A phenylalanine in a loop between two helices is the most distinctive residue of this site on 50S ribosomal protein L29 from Aquificaceae. Around it, aliphatic side chains mix with numerous arginines and lysines. All structures and binding effects described here are computed, and none is measured.

Target sequence: MIDKSELGEEVLREIAGVGGSYGVKIELCLQELERLRRAIAYLRSRILRSRKFPAFSIRLCVRLRKRFYQVRERAREQRRYLIIYREALGLVKHTEVFEIYNIESYDPV

Starting design, a 63-residue minibinder: SEVEEWMAGAKKLYEELIEEGELTKQEYLNLVLSIIDAAKKNGIFSKEVADELKKRVRELVAQ

Co-folded model of the target and the binder:
């Protein structure tokens, strides 16, 4: 009976560390998505004000949009790993994971 | 003309993007049509110029 709190605490710290690692990776992806979204919006505004065909800005915009989708997919992969990890620990409801890491709300303009 | 110069740039970029595999034809079309629509809304192109550009971009992609 005694000391299971110390062993349990050590196990919980280890578990939280692994889960936190996935969370950090997802958050880094979301930060990159926000930076990319802002850059794409800036380029779009320049494209829309150009009378001449703005080839460079369009090409860069295309390139950044591809990067955006790659990063969003990486975020989804990390979220899947977090869910698998949680299920291995016996957690079966993941509503909060999707609410906290709402990757689907990020969309390039 | 303004339309011809714009379309020359659009055609060159289309060929480059398709060759590189960066976009599908449909993705290019959707992107460029949205640019023309926004430029019209912002007063950059008249309705007549925007309609002509859209027509030519659709023809370019349909080839």
């Amino acid at each position: 009976m005694i000391d299971k709190s110390e062993l349990g605490e050590e196990v919980l710290r280890e578990i939280a560390g692994v889960g936190g690692s996935y969370g950090v990776k997802i958050e880094l992806c979301l930060q990159e998505l926000e930076r990319l979204r802002r850059a794409i919006a800036y380029l779009r505004s320049r494209i829309l004000r150009s009378r001449k065909f703005p080839a460079f800005s369009i090409r860069l915009c295309v390139r950044l949009r591809k990067r955006f989708y790659q990063v969003r997919e990486r975020a989804r992969e990390q979220r899947r790993y977090l869910i698998i990890y949680r299920e291995a620990l016996g957690l079966v409801k993941h509503t909060e994971v999707f609410e906290i890491y709402n990757i689907e709300s990020y969309d390039p303009v | 003309s303004e339309v011809e110069e714009w379309m020359a740039g659009a055609k060159k970029l289309y060929e480059e993007l398709i060759e590189e595999g960066e976009l599908t034809k449909q993705e290019y079309l959707n992107l460029v049509l949205s640019i023309i629509d926004a430029a019209k809304k912002n007063g950059i192109f008249s309705k007549e110029v925007a309609d002509e550009l859209k027509k030519r971009v659709r023809e370019l992609v349909a080839q």

Round 1 applies L17->E, E20->D and L23->F to the starting sequence, the first working design. Binder L17 grazes target R59 and V62, E20 forms a salt bridge with target R59, and L23 rests against target V62. With these changes, the binder is predicted to grip the target far worse. No reliable complex emerges, and the loss cannot be assigned to one change from this round alone.

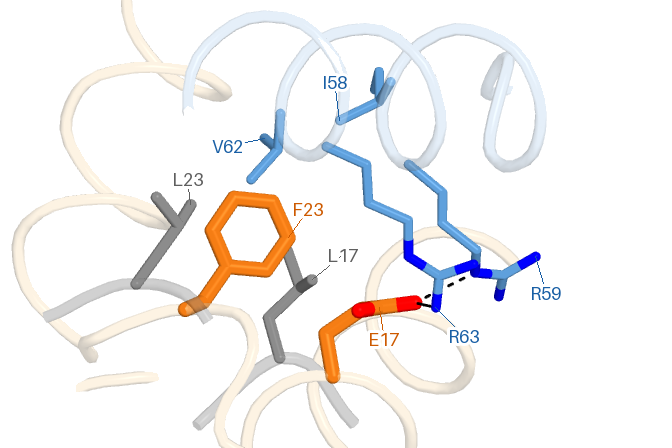
L23->F and L17->E are shown near target I58, R59, V62 and R63, with old side chains gray, new ones orange and target residues blue. Dashes in these pictures mark polar contacts in a single prediction; the text goes by what most predictions agree on, which may be fewer bonds.

Round 2 makes the single change L17->D in helix 1, where the leucine lightly touches target R59 and V62. The variant's modelled binding is far weaker than that of the working design, and its placement is uncertain. Despite its marginal contact, the leucine probably occupies a sheltered space that tolerates charge poorly, even beside an arginine.

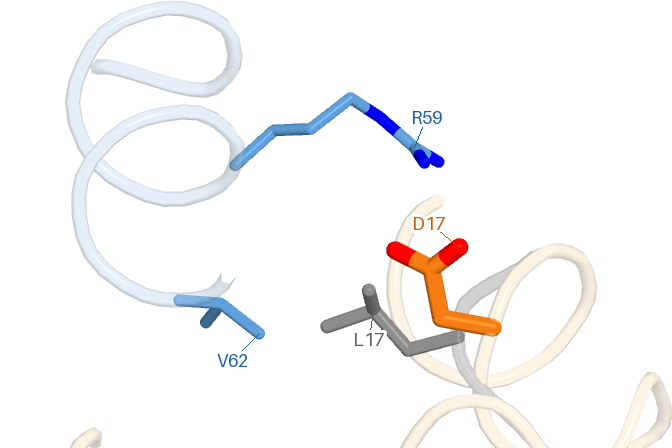
L17->D is laid onto the earlier design's pose, beside target R59 and V62.

Round 3 pairs W6->K with A38->M. The tryptophan in helix 1 lies against target K52 and F53, and the alanine in helix 2 meets target L48. The pair is predicted to be highly detrimental to binding, leaving no dependable pose. Replacing a ring with a positive charge beside a basic loop is a plausible cause, although crowding by methionine could also contribute.

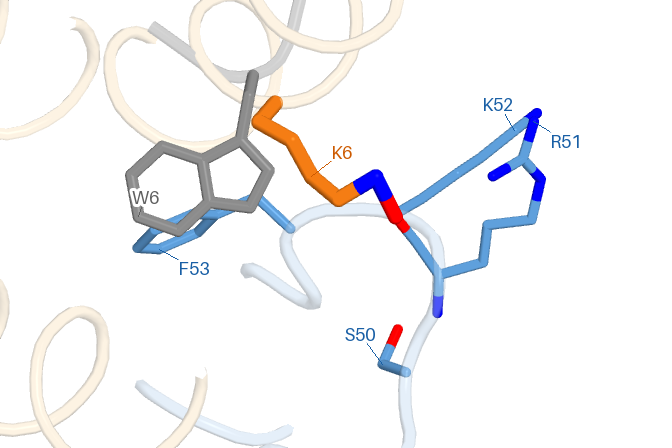
W6->K is shown with target S50, R51, K52 and F53.

Round 4 tests L23->F alone, at a helix 2 position that contacts target V62. With this change, the computed grip is far worse, and the binder cannot be placed with confidence. Both side chains are hydrophobic, so the ring's size or shape is the likely problem. This change could by itself account for the loss in round 1.

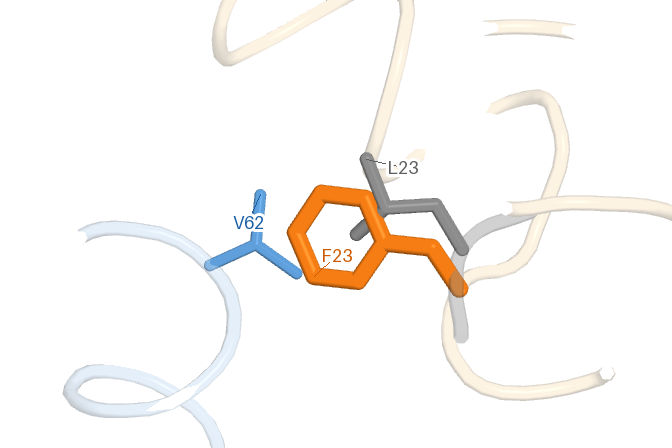
L23->F is shown beside target V62.

Round 5 combines W6->Y with I44->V. Binder W6 covers target K52 and F53, while I44, in a binder loop, contacts target R49 and R51 and makes a backbone hydrogen bond to the latter. Predicted binding is stronger than that of the working design, and both changes are carried forward. The new residues keep those contacts, and binder L13, V32 and F45 gain contacts with target A55, F53 and R51, respectively. Smaller side chains of similar character may let the surfaces settle closer, but neither change is isolated.

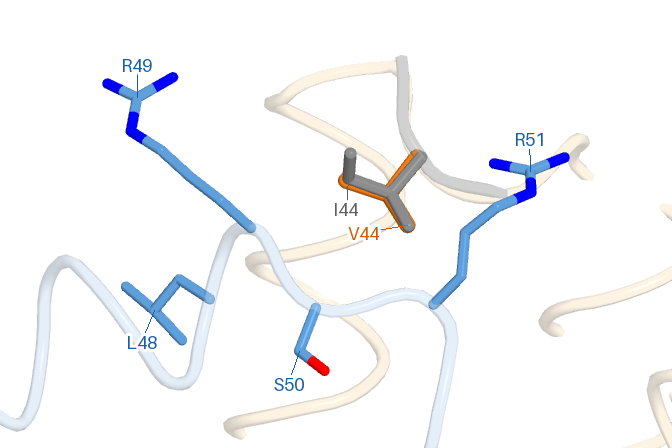
I44->V is shown with target L48, R49, S50 and R51.

Round 6 introduces A10->V, where the helix 1 alanine sits against target F53. The change is predicted to be neutral for binding and is not kept. Valine touches the same ring, which suggests that the extra bulk fits but finds nothing new.

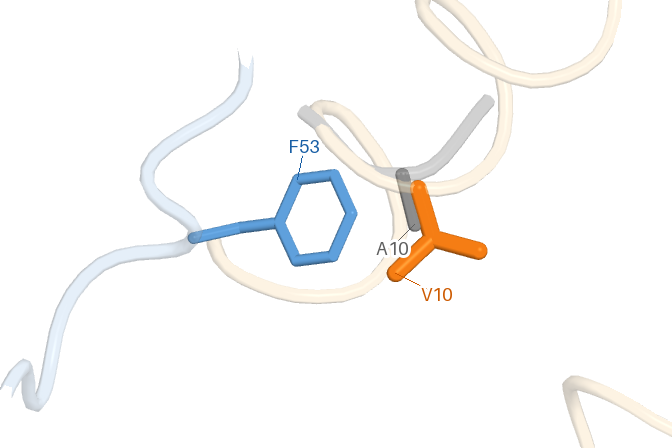
A10->V is shown beside target F53.

Round 7 places V44->E and F45->E in the binder loop. The valine contacts target R49 and R51, with a backbone hydrogen bond to R51, and the phenylalanine also leans on that arginine. With both glutamates, the binder is expected to grip far worse. No well-defined complex remains. Although acids seem natural partners for arginine, these positions apparently depend on nonpolar packing, against the target or within the binder.

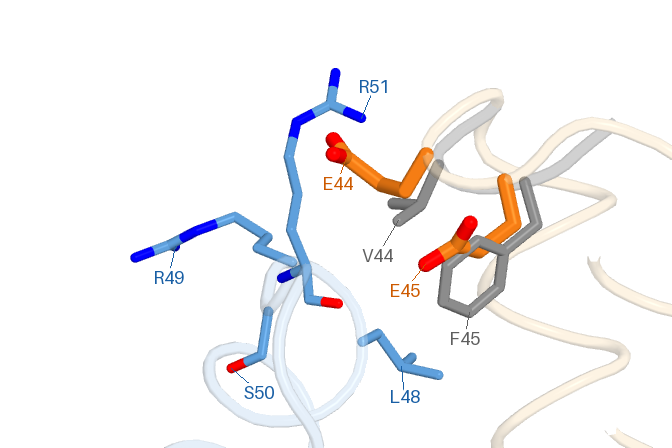
V44->E and F45->E are shown with target L48, R49, S50 and R51.

Round 8 makes T24->V, A39->K and the reversion V44->I. Binder T24 has no consistent target contact, A39 grazes target L48, and V44 lies against target R49 and R51. The variant's computed binding is stronger, and it becomes the working design. Binder K39 lies along target I47 and L48 and hydrogen-bonds to the backbone of target S50 and K52. The isoleucine keeps the loop contacts, and the new valine has no steady partner.

Elsewhere, binder L13, L17 and E27 engage target R59, V62 and R65, while binder E22, L23 and I35 release target R63, V62 and L48. Lysine offers the clearest explanation, since its hydrocarbon stem can cover nonpolar residues while its amine reaches backbone carbonyls, but its share of the gain is untested.

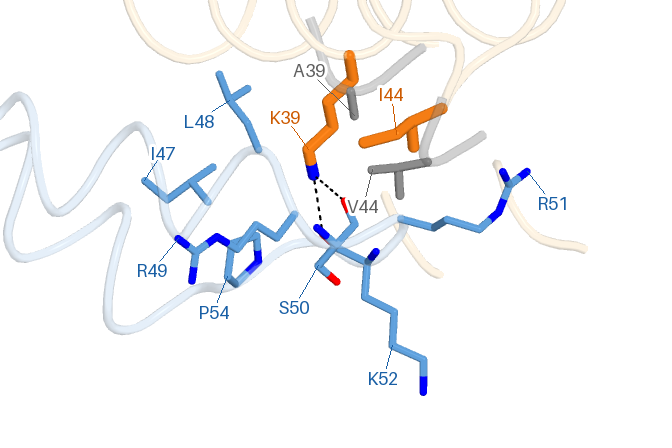
V44->I and A39->K are shown with target I47 through K52 and P54.

Round 9 combines E16->D, V32->M and F45->L. The glutamate forms a salt bridge with target R59, the valine skims target F53, and the phenylalanine contacts target R51. The set is predicted to be neutral and is not retained. Binder M32 settles against target F53 and binder Y6 gains hydrogen bonds to the target loop's backbone, but D16 touches target R59 without a salt bridge and L45 loses steady contact. These gains and losses may cancel.

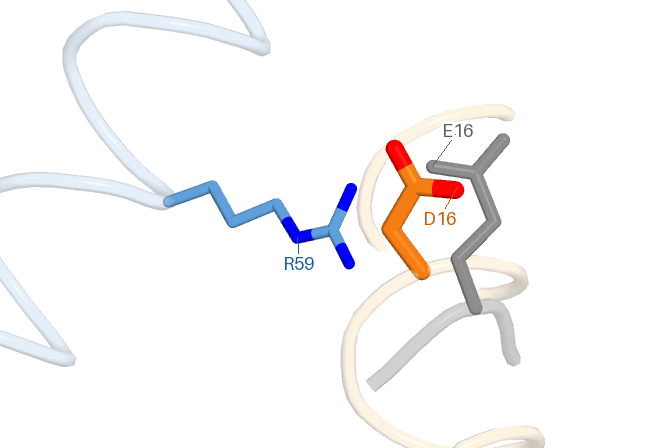
E16->D is shown beside target R59.

Round 10 applies D37->V and A38->E in helix 2. The aspartate has no regular target partner, and the alanine touches target L48. With these changes, the modelled grip is about the same, so the working design stands. Binder V37 stays out of the interface, and E38 still meets target L48. The added acid forms no salt bridge, which may explain the lack of benefit.

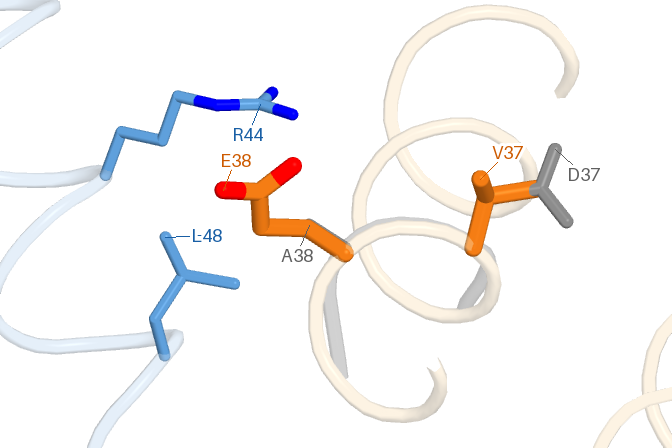
A38->E and D37->V are shown with target R44 and L48.

Round 11 makes L13->I, V32->W and S34->E. The leucine contacts target F53, I58 and R59, the valine brushes target F53, and the serine hydrogen-bonds to target R44. Predicted binding is weaker than that of the working design, and the changes are dropped. Binder I13 adds target A55, W32 reaches target F53 and I58, and E34 pairs with target R65 instead of R44. Meanwhile, binder E2 and Y6 lose target R51, and A10 loses target F53. The tryptophan may push helix 1 off the target loop, though the lost serine bonds could matter too.

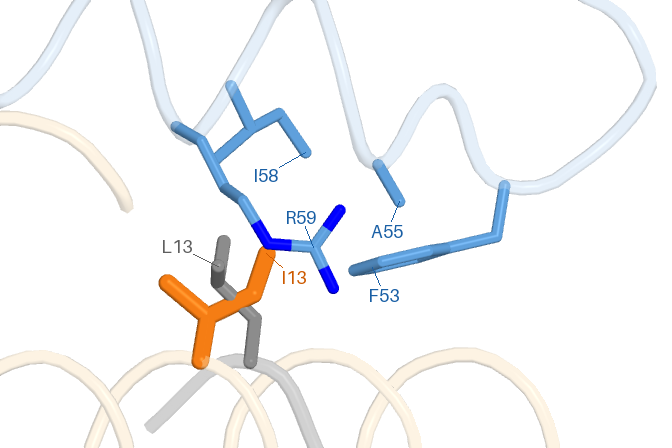
L13->I is shown with target F53, A55, I58 and R59.

Round 12 introduces E27->I in helix 2, where the glutamate forms a salt bridge with target R65 and touches target Y69. The change is predicted to benefit binding and is carried forward. Isoleucine contacts target V62, R65, K66 and Y69. Binder V24, Y28 and K39 gain contacts with target K66, F53 and the I47 backbone, although binder E20 loses its bridge to target R59. The stems of the basic residues evidently join the valine and tyrosine in a nonpolar patch, better served by a hydrophobic side chain than by an opposite charge.

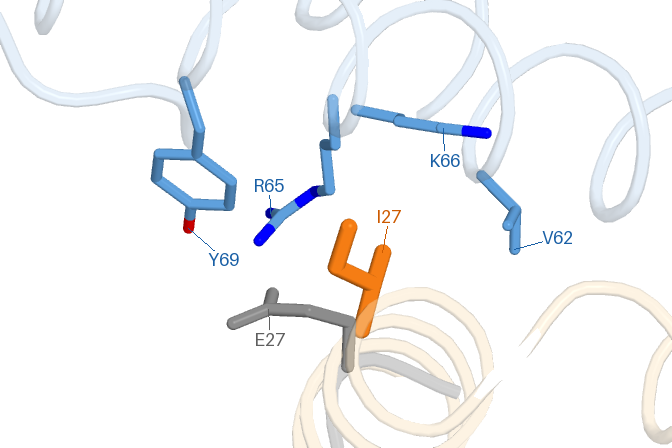
E27->I is shown with target V62, R65, K66 and Y69.

Round 13 combines G9->F, I27->E and S34->Y. The glycine only just reaches target F53, the isoleucine fills the patch around target V62, and the serine hydrogen-bonds to target R44. With these changes, the predicted grip is far worse, and none is kept. Binder F9 meets target F53, Y34 keeps the hydrogen bond and adds target L48, and E27 regains its salt bridge but gives up target V62 and K66. Binder E2 and Y6 lose contacts with the target loop. Undoing round 12 probably explains part of the loss, and a ring at position 9 may displace helix 1.

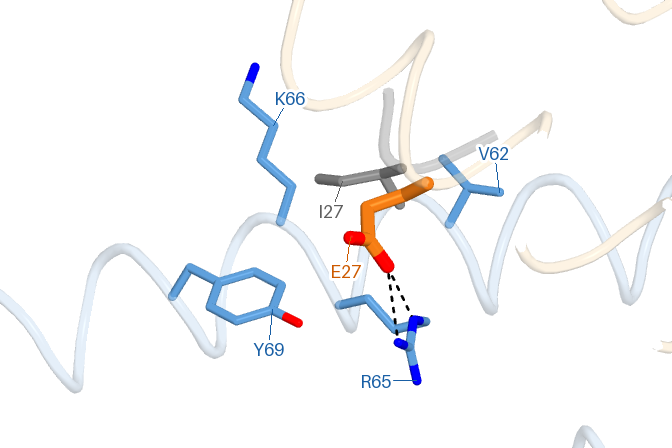
I27->E is shown with target V62, R65, K66 and Y69.

Round 14 pairs E16->Y with L31->F. The glutamate bridges to target R59, and the leucine rests on target C61 and R65. Computed binding is on par with that of the working design, which is retained. Binder Y16 lies against target R59 and hydrogen-bonds to it, while F31 adds target I47 and I58. Binder L17 loses target V62 and I35 shifts off target I58, so the rings seem mainly to redistribute contact.

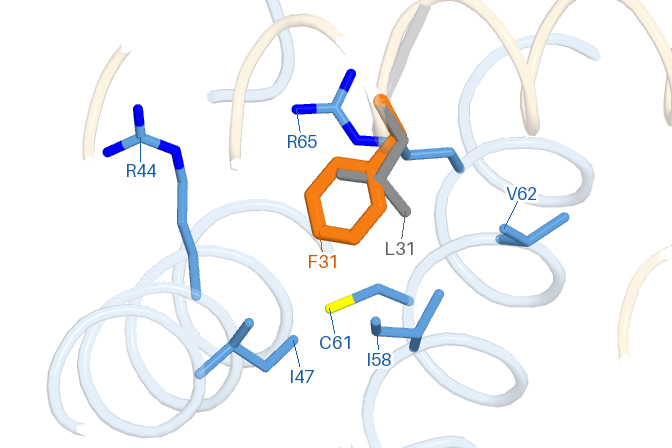
L31->F is shown with target R44, I47, I58, C61, V62 and R65.

Round 15 makes L17->H, E20->P and I27->A. The leucine contacts target V62, the glutamate bridges to target R63, and the isoleucine spans target V62, R65, K66 and Y69. The set is predicted to be detrimental and is discarded. Binder H17 turns to hydrogen-bond with target R59, P20 has no steady contact, and A27 no longer reaches target V62. Reduced packing at positions 17 and 27, the lost salt bridge and a proline in a helix are all possible causes.

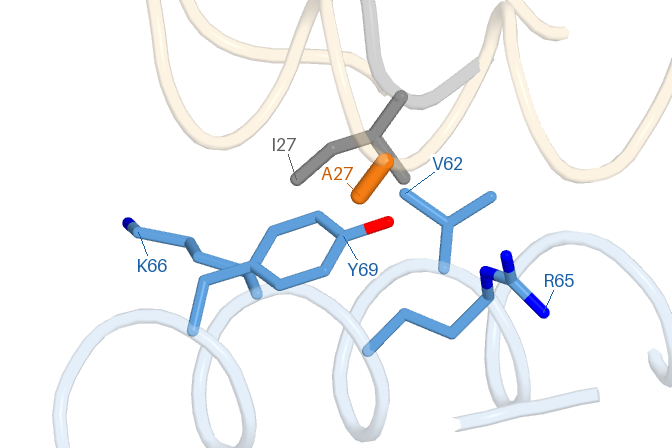
I27->A is shown with target V62, R65, K66 and Y69.

Round 16 tests L13->V, where the leucine touches target F53, I58 and R59. With valine, the binder is expected to grip about the same, and the leucine stays. Binder V13 trades target I58 for A55, while binder Y28 and L31 pick up target I58. Neighbouring residues appear to compensate for the shorter side chain.

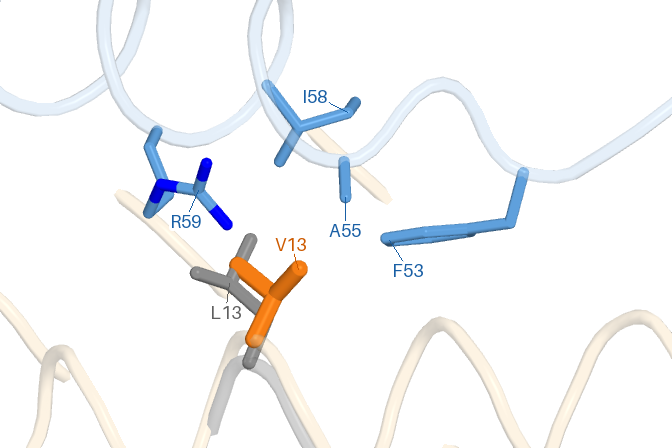
L13->V is shown with target F53, A55, I58 and R59.

The best design overall comes from round 12 and differs from the start by W6->Y, T24->V, E27->I and A39->K. Its predicted binding is far stronger than that of the starting design, and its interface is modelled with confidence.

Final sequence: SEVEEYMAGAKKLYEELIEEGELVKQIYLNLVLSIIDAKKKNGIFSKEVADELKKRVRELVAQ

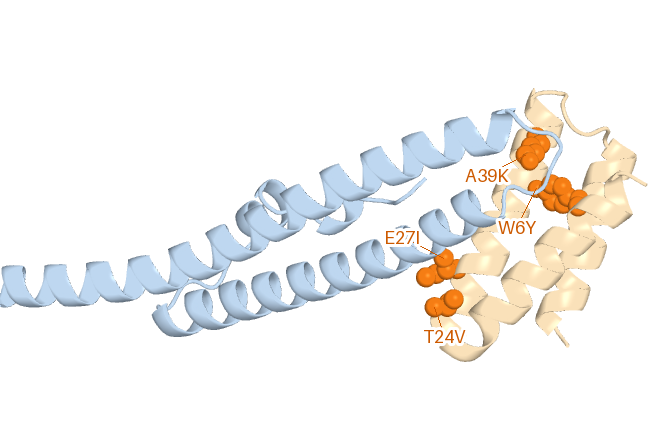
The whole final complex is shown with the target pale blue, the binder pale orange and the side chains that differ from the start as orange spheres.

The predictions favor a binder that meets this basic site largely with nonpolar side chains. Target F53 is surrounded by an aromatic residue at binder position 6, together with A10, L13, Y28 and V32. The patch around target V62 favors isoleucine at binder position 27 and leucine at 17, while L31 and I35 cover the adjoining helical surface. At the target loop, the favored design offers K39 to the backbone and hydrophobic residues at 44 and 45 to the arginines. Binder E2, E16, E20 and S34 supply polar contacts to target R51, R59, R63 and R44.

Modest aliphatic swaps at binder positions 10 and 13 are tolerated. The predictions disfavor acids at 17, at 27 or at 44 and 45 together, and phenylalanine at 23. Lysine at 6 and large rings at 9 or 32 also warrant caution, although each appears only alongside other changes.